# Pairing a Minibinder with a Strand Edge and Its Flanking Helices

An exposed strand offers backbone hydrogen bonds, but water competes for them. How can a binder pair with that edge while also suiting the oily and charged side chains around it? The site belongs to undecaprenyl-phosphate Ara4FN transferase from Bacteroidota, and the binder has 75 residues.

Target sequence, possibly a single domain: MMQISVIIPLLNERESLNELHRWIAEVMRKNAFSYEIIFIDDGSTDGSWNEIKRIAAEDNQVKGIRFLKNYGKSQALNIGFKKSKR

Starting binder: QKSKYYPPDHKAIIFIDKNGNIYLIFPRKRGNKILYLVIDLKNGIAIVTSDPDAVKRFLGVDDSDFFPSLKKLLQ

The two are predicted to dock like this:
């Protein structure tokens, strides 16, 4: 059985988050994967966090983690791996 | 006038590393870059990135020919 944890650090990606979520969900459904998506907001200032919260409210497979300041994608990936359901 | 879109699973590539770990790579055009959804099937974890160094680290590959070969397959 394939349960996939998708780890996505981001910074200021508000306008692309909805399309990104739909793309990942389609790939997972088409391949019959059970999945979660973990968005990691690495200190966005453009409303990305609000969009992550909206998506998570509509899809219980989506989770968000928000940092108070920018830590960089490598550090955000490490934290996301620790929070994943592996 | 026709709209052009990039299908979500337009060329899923199967990569198997030297230890037998199986990965699925789903490319998606994003502007003038390619966004990769890379799935480690053994461990059940995936990333999304356009950064080739992040893909190499996730796959455990330091082969300088990896990305040129990958781009050729996607043509």
């Amino acid at each position: 059985m394939m349960q996939i944890s998708v780890i996505i650090p981001l910074l200021n990606e508000r306008e692309s988050l909805n399309e990104l979520h739909r793309w990942i969900a389609e790939v997972m459904r088409k391949n019959a994967f059970s999945y979660e998506i973990i968005f990691i907001d690495d200190g966005s200032t453009d409303g990305s966090w609000n969009e992550i919260k909206r998506i998570a409210a509509e899809d219980n497979q989506v989770k968000g983690i928000r940092f108070l300041k920018n830590y960089g994608k490598s550090q955000a990936l490490n934290i996301g791996f620790k929070k994943s359901k592996r | 006038q026709k709209s052009k879109y990039y299908p979500p699973d337009h060329k899923a590539i199967i990569f198997i590393d030297k230890n037998g770990n199986i990965y699925l790579i789903f490319p998606r055009k994003r502007g003038n870059k390619i966004l990769y959804l890379v799935i480690d099937l053994k461990n059940g974890i995936a990333i999304v990135t356009s950064d080739p160094d992040a893909v190499k680290r996730f796959l455990g590959v330091d082969d300088s020919d990896f990305f040129p070969s990958l781009k050729k397959l996607l043509q």

All structures and outcomes here come from computation, not from experiment.

At the start, the binder's fourth strand pairs with target Ser5 and Ile7, while its second and third strands cover the target helix bearing Trp23. Each trial alters the reference, meaning the best design so far, which changes only when a variant improves on it. Replacements are always in the binder, and the residues they touch are the target's.

## The sheet and its rims

Q: Trial 1 changes aspartate 9 to glutamine, asparagine 43 to tryptophan and isoleucine 45 to valine. The first two originals graze Lys30 and Arg86 respectively, while the isoleucine rests against Phe81 and Arg86. What follows?

A: The set is predicted to be tolerated, and the reference stays. Binder Val45 keeps only Phe81, Trp43 hardly reaches Arg86, and Gln9 has no lasting partner.

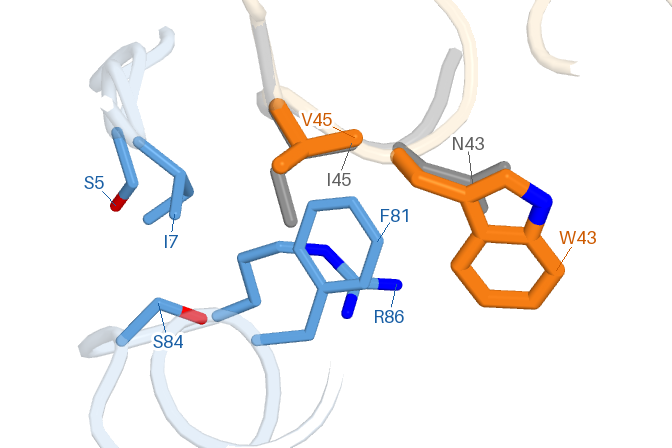
Isoleucine 45 to valine and asparagine 43 to tryptophan near target Phe81 and Arg86, with old side chains gray, new ones orange and target residues blue. These views use one predicted model apiece and draw its polar contacts as dashes; a bond that most other predictions lack is treated as absent in the text.

Q: Binder Arg28 lies against Trp23 and forms a salt bridge with Glu19, while binder Leu37 covers Trp23 and Val27. What about arginine 28 to leucine with leucine 37 to isoleucine?

A: The modelled interaction gets weaker. The isoleucine adds Ile24, but the Glu19 bridge disappears, and binder Arg30 loses Glu13 and Ser16. Extra packing apparently cannot repay those polar losses.

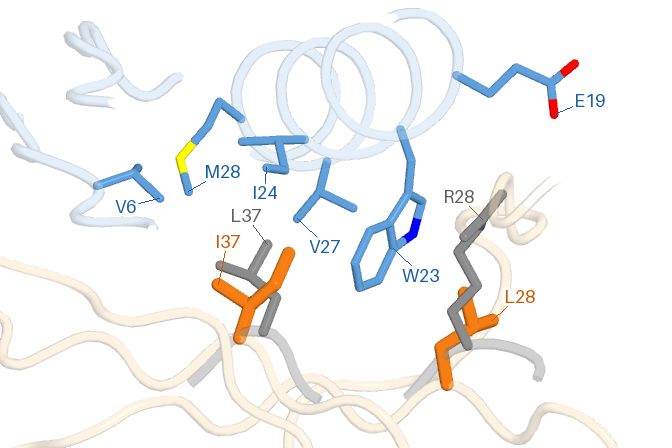
Leucine 37 to isoleucine and arginine 28 to leucine near target Glu19, Trp23 and Ile24.

Q: Suppose we change arginine 28 to lysine, at the Glu19 bridge, and tyrosine 36 to histidine, at a glancing contact with Trp23?

A: Predicted binding is about the same. Lysine keeps both the bridge and Trp23, and histidine still brushes that ring. Either long, positive side chain seems to serve.

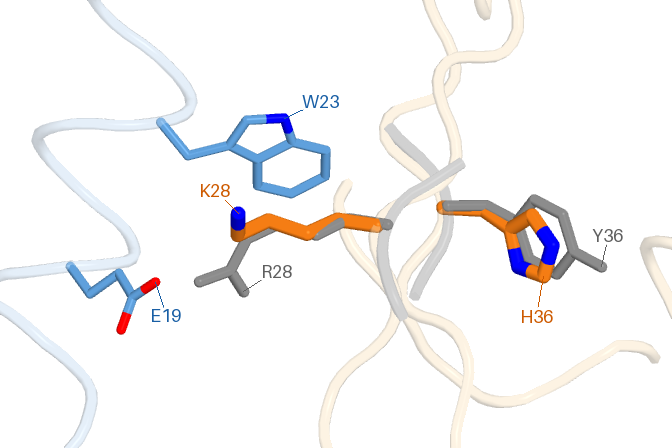
Arginine 28 to lysine and tyrosine 36 to histidine beside target Glu19 and Trp23.

Q: Binder Phe26 meets Val27, and binder Ile45 meets Phe81 and Arg86. What comes of phenylalanine 26 to tyrosine with isoleucine 45 to arginine?

A: This is a better predicted binder and becomes the reference. Both keep their packing and add a hydrogen bond, tyrosine to Asn31 and arginine to the Arg86 backbone. Binder Ile47 also gains Leu77, and binder Val48 a backbone bond to Ile7. Either replacement could be responsible.

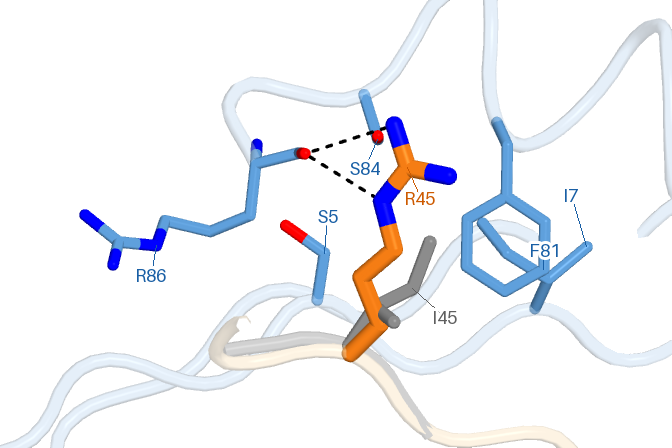
Isoleucine 45 to arginine beside target Phe81 and Arg86.

Q: Take tyrosine 26 to leucine, arginine 28 to methionine and asparagine 43 to arginine. The tyrosine holds Val27 and Asn31, the old arginine holds Glu19 and Trp23, and the asparagine skims Arg86. What do you expect?

A: The modelled interaction gets much weaker. Position 43 gains a backbone hydrogen bond with Arg86, but the Asn31 bond, the Glu19 bridge and packing at Val27 and Phe33 go, suggesting a loosened grip on the helix.

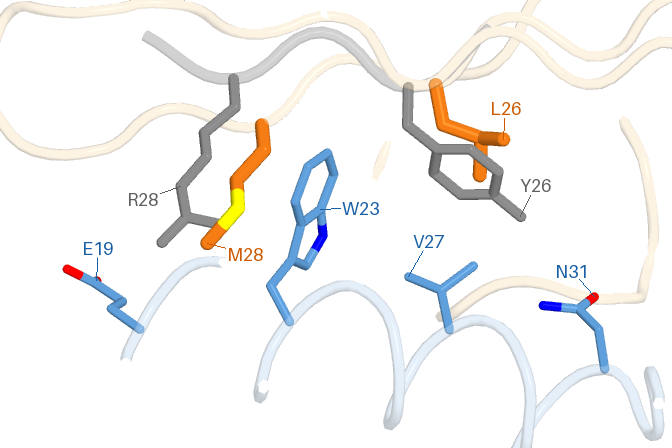
Tyrosine 26 to leucine and arginine 28 to methionine near target Glu19, Trp23 and Asn31.

## Along the paired strands

Q: Binder Lys4 grazes Glu19, Leu24 contacts Phe33, and Ala46 sits against Val6 while pairing with Ser5 and Ile7. How do lysine 4 to leucine, leucine 24 to isoleucine and alanine 46 to serine fare?

A: They are predicted to be severely damaging, and no reliable bound arrangement emerges. A hydroxyl against oily Val6 may be costly, though it is not tested alone.

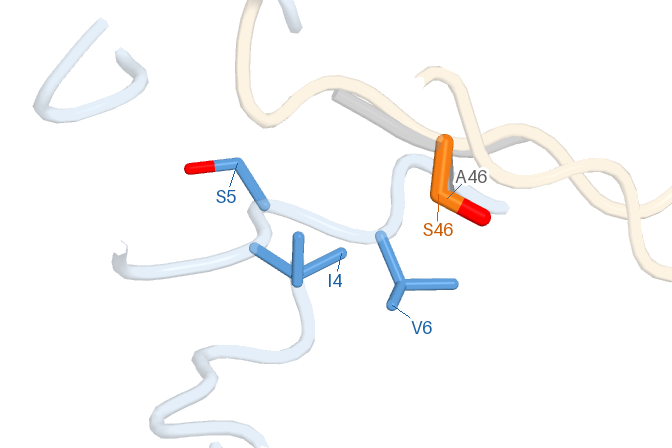
Alanine 46 to serine beside target Ile4, Ser5 and Val6.

Q: Now consider arginine 30 to serine, leucine 37 to isoleucine and asparagine 43 to aspartate. The arginine bonds to Glu13 and Ser16, the leucine covers Trp23 and Val27, and the asparagine brushes Arg86. Which way does it go?

A: The result is a poorer predicted binder. Isoleucine adds Ile24 and aspartate a backbone bond with Arg86, but serine holds neither former partner, plausibly the main cost.

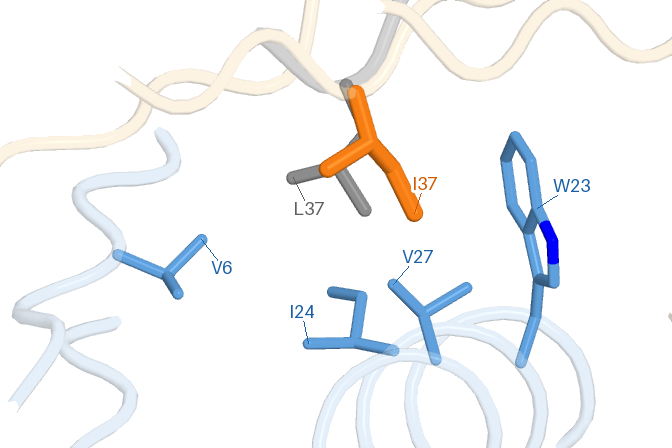
Leucine 37 to isoleucine among target Trp23, Ile24 and Val27.

Q: Binder Arg28 bridges to Glu19, and Arg45 bonds to the target's Arg86 backbone. What happens with arginine 28 to leucine and arginine 45 to isoleucine?

A: The pair is predicted to weaken binding. Leucine touches Trp23 and isoleucine touches Ile7 and Phe81, but neither side chain can make the polar link, which probably explains the decline.

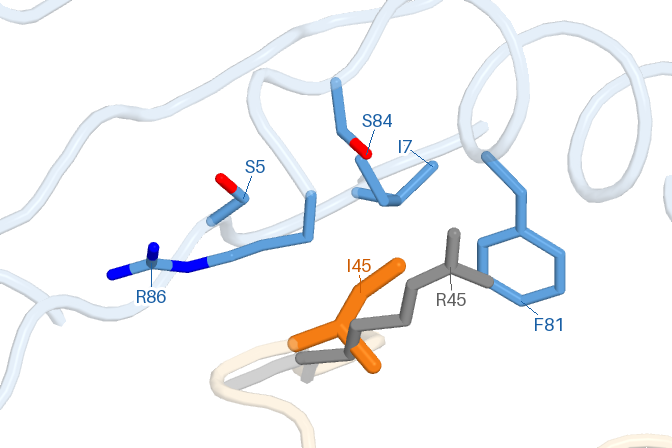
Arginine 45 to isoleucine near target Ile7, Phe81 and Arg86.

Q: Binder Gly44 pairs with Ser5, while Lys4 and Arg57 lightly touch target Glu19 and Ser74 respectively. What of lysine 4 to methionine, glycine 44 to alanine and arginine 57 to proline?

A: Together they are predicted to be damaging. Alanine keeps Ser5 and reaches Arg86, but contacts elsewhere with Phe33, Leu77 and Ile7 lapse. The added methyl may shift the strand, or proline may disturb the binder's helix.

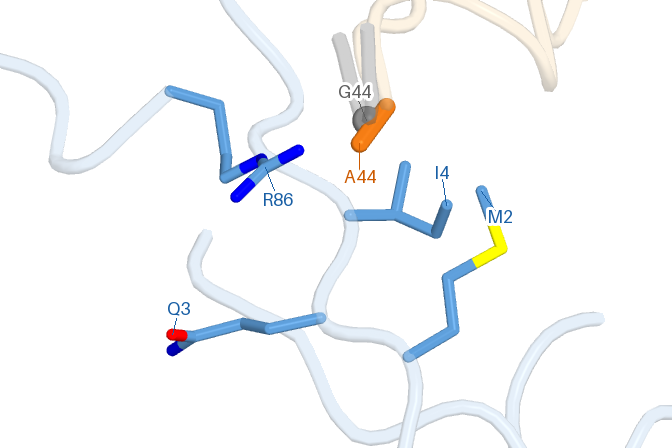
Glycine 44 to alanine near target Met2 and Arg86.

## The flanking helices

Q: Binder Tyr26 engages Val27 and Asn31, and binder Arg45 engages Phe81 and Arg86. Where do tyrosine 26 to histidine and arginine 45 to aspartate lead?

A: They give a far poorer predicted binder, with no dependable placement on the target. Both side chains are shorter, so lost reach and packing are possible causes.

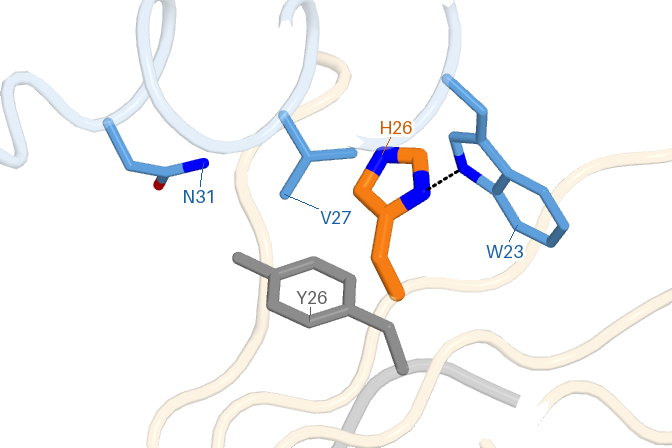
Tyrosine 26 to histidine near target Trp23, Val27 and Asn31.

Q: What if we change arginine 28 to phenylalanine, facing Glu19 and Trp23, and phenylalanine 58 to tyrosine, where the old ring leans on Phe81?

A: The modelled interaction weakens. Binder Phe28 touches both neighbors without a salt bridge, binder Arg30 loses Glu13, and the tyrosine scarcely meets Phe81. Lost charge pairing and looser packing may both contribute.

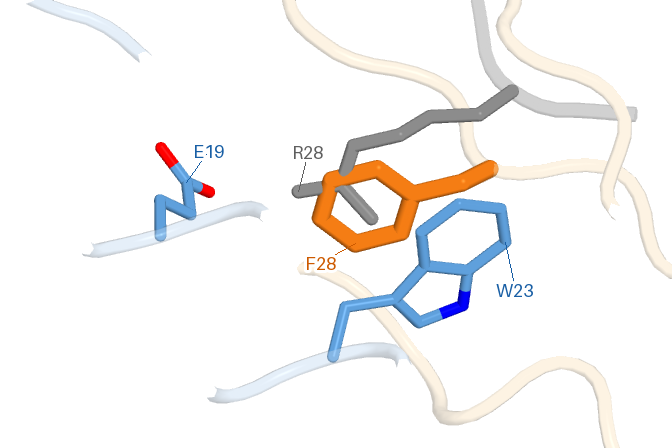
Arginine 28 to phenylalanine beside target Glu19 and Trp23.

Q: Binder Ser50 just reaches Lys73, and binder Ala54 has no stable contact. How about serine 50 to aspartate with alanine 54 to leucine?

A: This pair is predicted to be advantageous and enters the reference. Leucine settles against Lys73 and Leu77, while aspartate only grazes Lys73. New hydrophobic packing is a likely reason, although the two replacements are not separated.

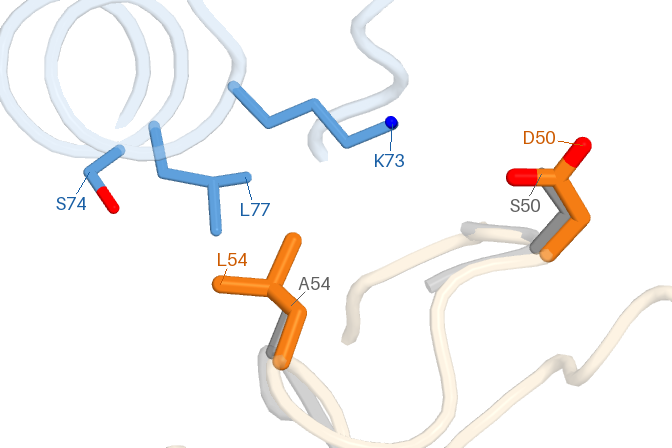
Alanine 54 to leucine and serine 50 to aspartate near target Lys73 and Leu77.

## The fourth strand and the turn before it

Q: Binder Pro27 has no regular partner, and Gly44 bonds to target Ser5 through its backbone. What do proline 27 to valine and glycine 44 to lysine do?

A: They are predicted to weaken binding. Valine brushes Trp23, and lysine contacts Met2 and Arg86, while binder Leu41 loses Met2. Repulsion between lysine and Arg86 may contribute.

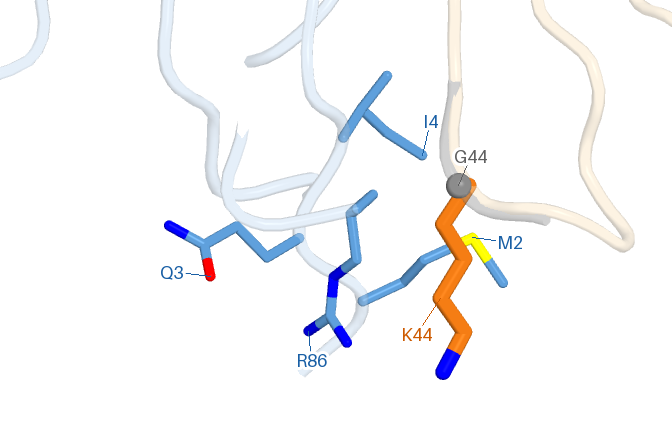
Glycine 44 to lysine near target Met2 and Arg86.

Q: On this newer reference, how do arginine 28 to leucine and arginine 45 to isoleucine fare at the links to Glu19 and Arg86?

A: Again we get a poorer predicted binder. Both side-chain links vanish, and a new salt bridge from binder Asp50 to Lys73 apparently cannot compensate.

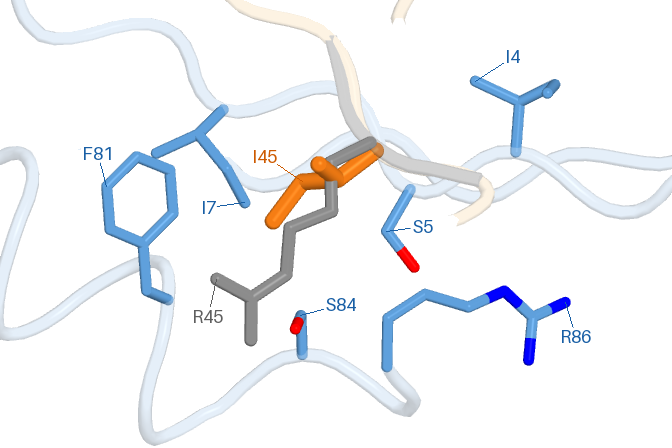
Arginine 45 to isoleucine beside target Ile7, Phe81 and Arg86.

Q: Suppose proline 68 to glutamate joins proline 27 to valine and glycine 44 to lysine. Of the originals, only glycine has a steady partner, Ser5. What results?

A: The modelled interaction gets weaker. Glutamate finds no partner, and although binder His10 gains Trp23, lysine again sits near positive Arg86, consistent with repulsion.

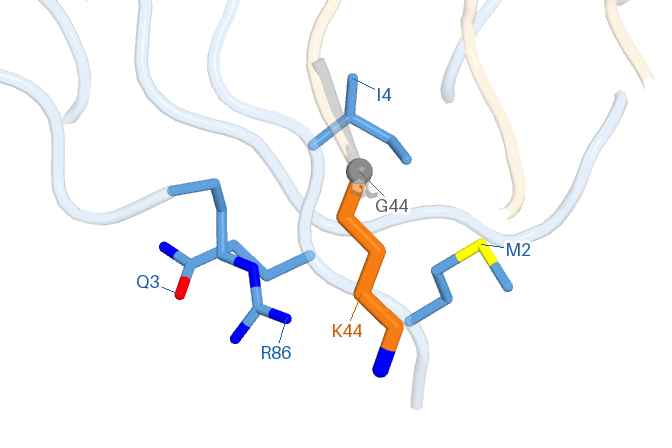
Glycine 44 to lysine with target Met2, Gln3 and Arg86.

Q: Binder Lys4 now lacks a partner, Tyr26 holds target Val27 and Asn31, and Gly44 pairs with target Ser5. What about lysine 4 to glutamate, tyrosine 26 to aspartate and glycine 44 to tyrosine?

A: These are predicted to weaken binding greatly, leaving no trustworthy model of the complex. Losing a ring at 26 and crowding one into 44 are both plausible causes.

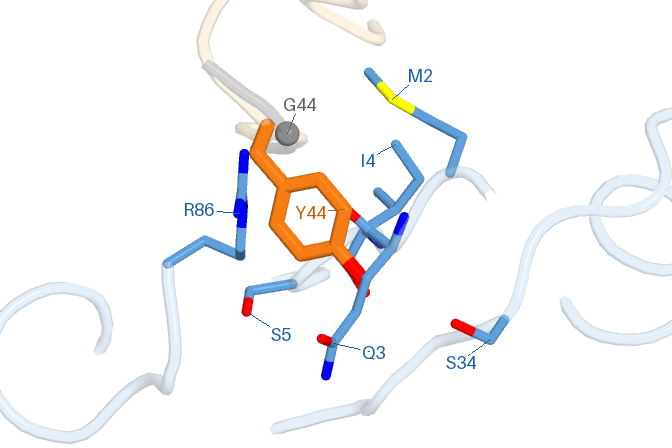
Glycine 44 to tyrosine, laid onto the reference's pose, near target Met2, Ser5 and Arg86.

Q: Binder Asn43 now makes a backbone hydrogen bond with Arg86, while positions 68 and 69 have no persistent contact. What follows asparagine 43 to threonine, proline 68 to glutamate and serine 69 to isoleucine?

A: The modelled interaction gets stronger, and all three join the reference. Threonine keeps the bond, and the others still lack partners. Binder Asp51 gains a salt bridge with Lys73, but the replacements' own contacts do not explain the improvement.

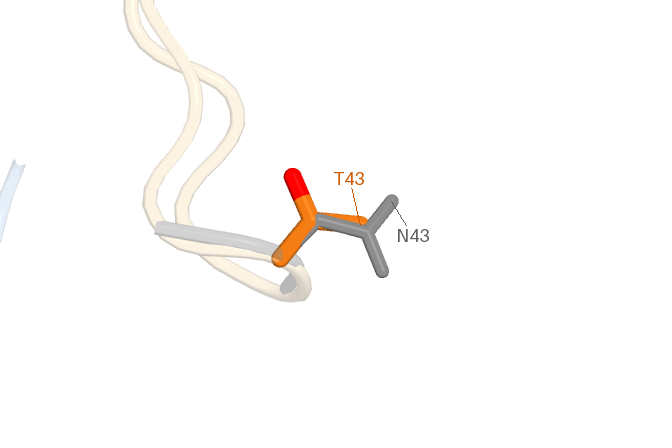
Asparagine 43 to threonine, with no target residue close enough to draw.

## The hydrophobic contacts across the sheet

Q: Consider leucine 24 to phenylalanine, tyrosine 26 to phenylalanine and valine 48 to isoleucine. The leucine touches Phe33, the tyrosine Val27 and Asn31, and the valine Ile7, Ile8 and Ile24. What is your guess?

A: The combination is predicted to be damaging. Isoleucine additionally reaches Val6, Leu20 and Trp23, but its backbone bond to Ile7 is gone, as is the Asn31 bond. Wider packing seems a poor trade for them.

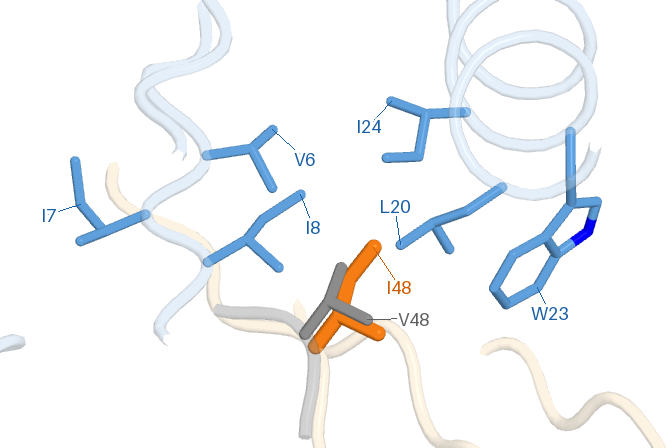
Valine 48 to isoleucine among target Ile7, Ile8, Leu20 and Ile24.

Q: Binder Leu24 rests on Phe33, and binder Ile47 on Leu77 and Phe81. What do leucine 24 to asparagine and isoleucine 47 to glutamate bring?

A: This is a much poorer predicted binder. Asparagine hardly meets Phe33, glutamate lies against Leu77 and Phe81, and binder Val48 loses Ile7 and Ile24. Stripping water from a charge on an oily surface is probably expensive.

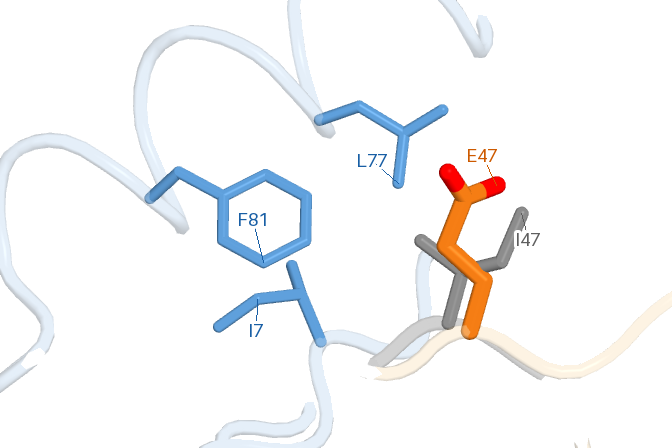
Isoleucine 47 to glutamate against target Leu77 and Phe81.

## The whole interface

The best design comes from trial 17 and is a far better predicted binder than the start. It carries the replacements Tyr26, Thr43, Arg45, Asp50, Leu54, Glu68 and Ile69.

Final binder: QKSKYYPPDHKAIIFIDKNGNIYLIYPRKRGNKILYLVIDLKTGRAIVTDDPDLVKRFLGVDDSDFFEILKKLLQ

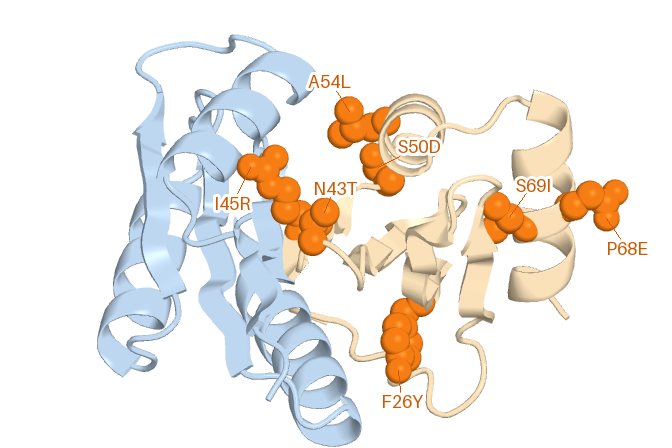
The final complex, with the target pale blue, the binder pale orange and side chains differing from the start as orange spheres.

The predictions favor a binder strand whose Gly44, Ala46 and Val48 pair with target Ser5 and Ile7. Hydrophobic side chains surround it: binder Leu24 on Phe33, binder Leu35 and Leu37 on Trp23, and binder Ile47, Leu54 and Phe58 across Leu77 and Phe81.

At the rims, they favor binder residues that both pack and make polar links: tyrosine at 26 for Val27 and Asn31, arginine or lysine at 28 for Trp23 and Glu19, and arginine at 45 for Phe81 and the Arg86 backbone. Binder Arg30 and Asp51 add salt bridges to Glu13 and Lys73.

Because replacements come in groups, each preference is an inference. Still, the predictions argue against enlarging position 44, removing the positive charge at 28 or 30, shortening 26, putting polar groups at 24, 46 or 47, and buying extra packing at the expense of strand pairing.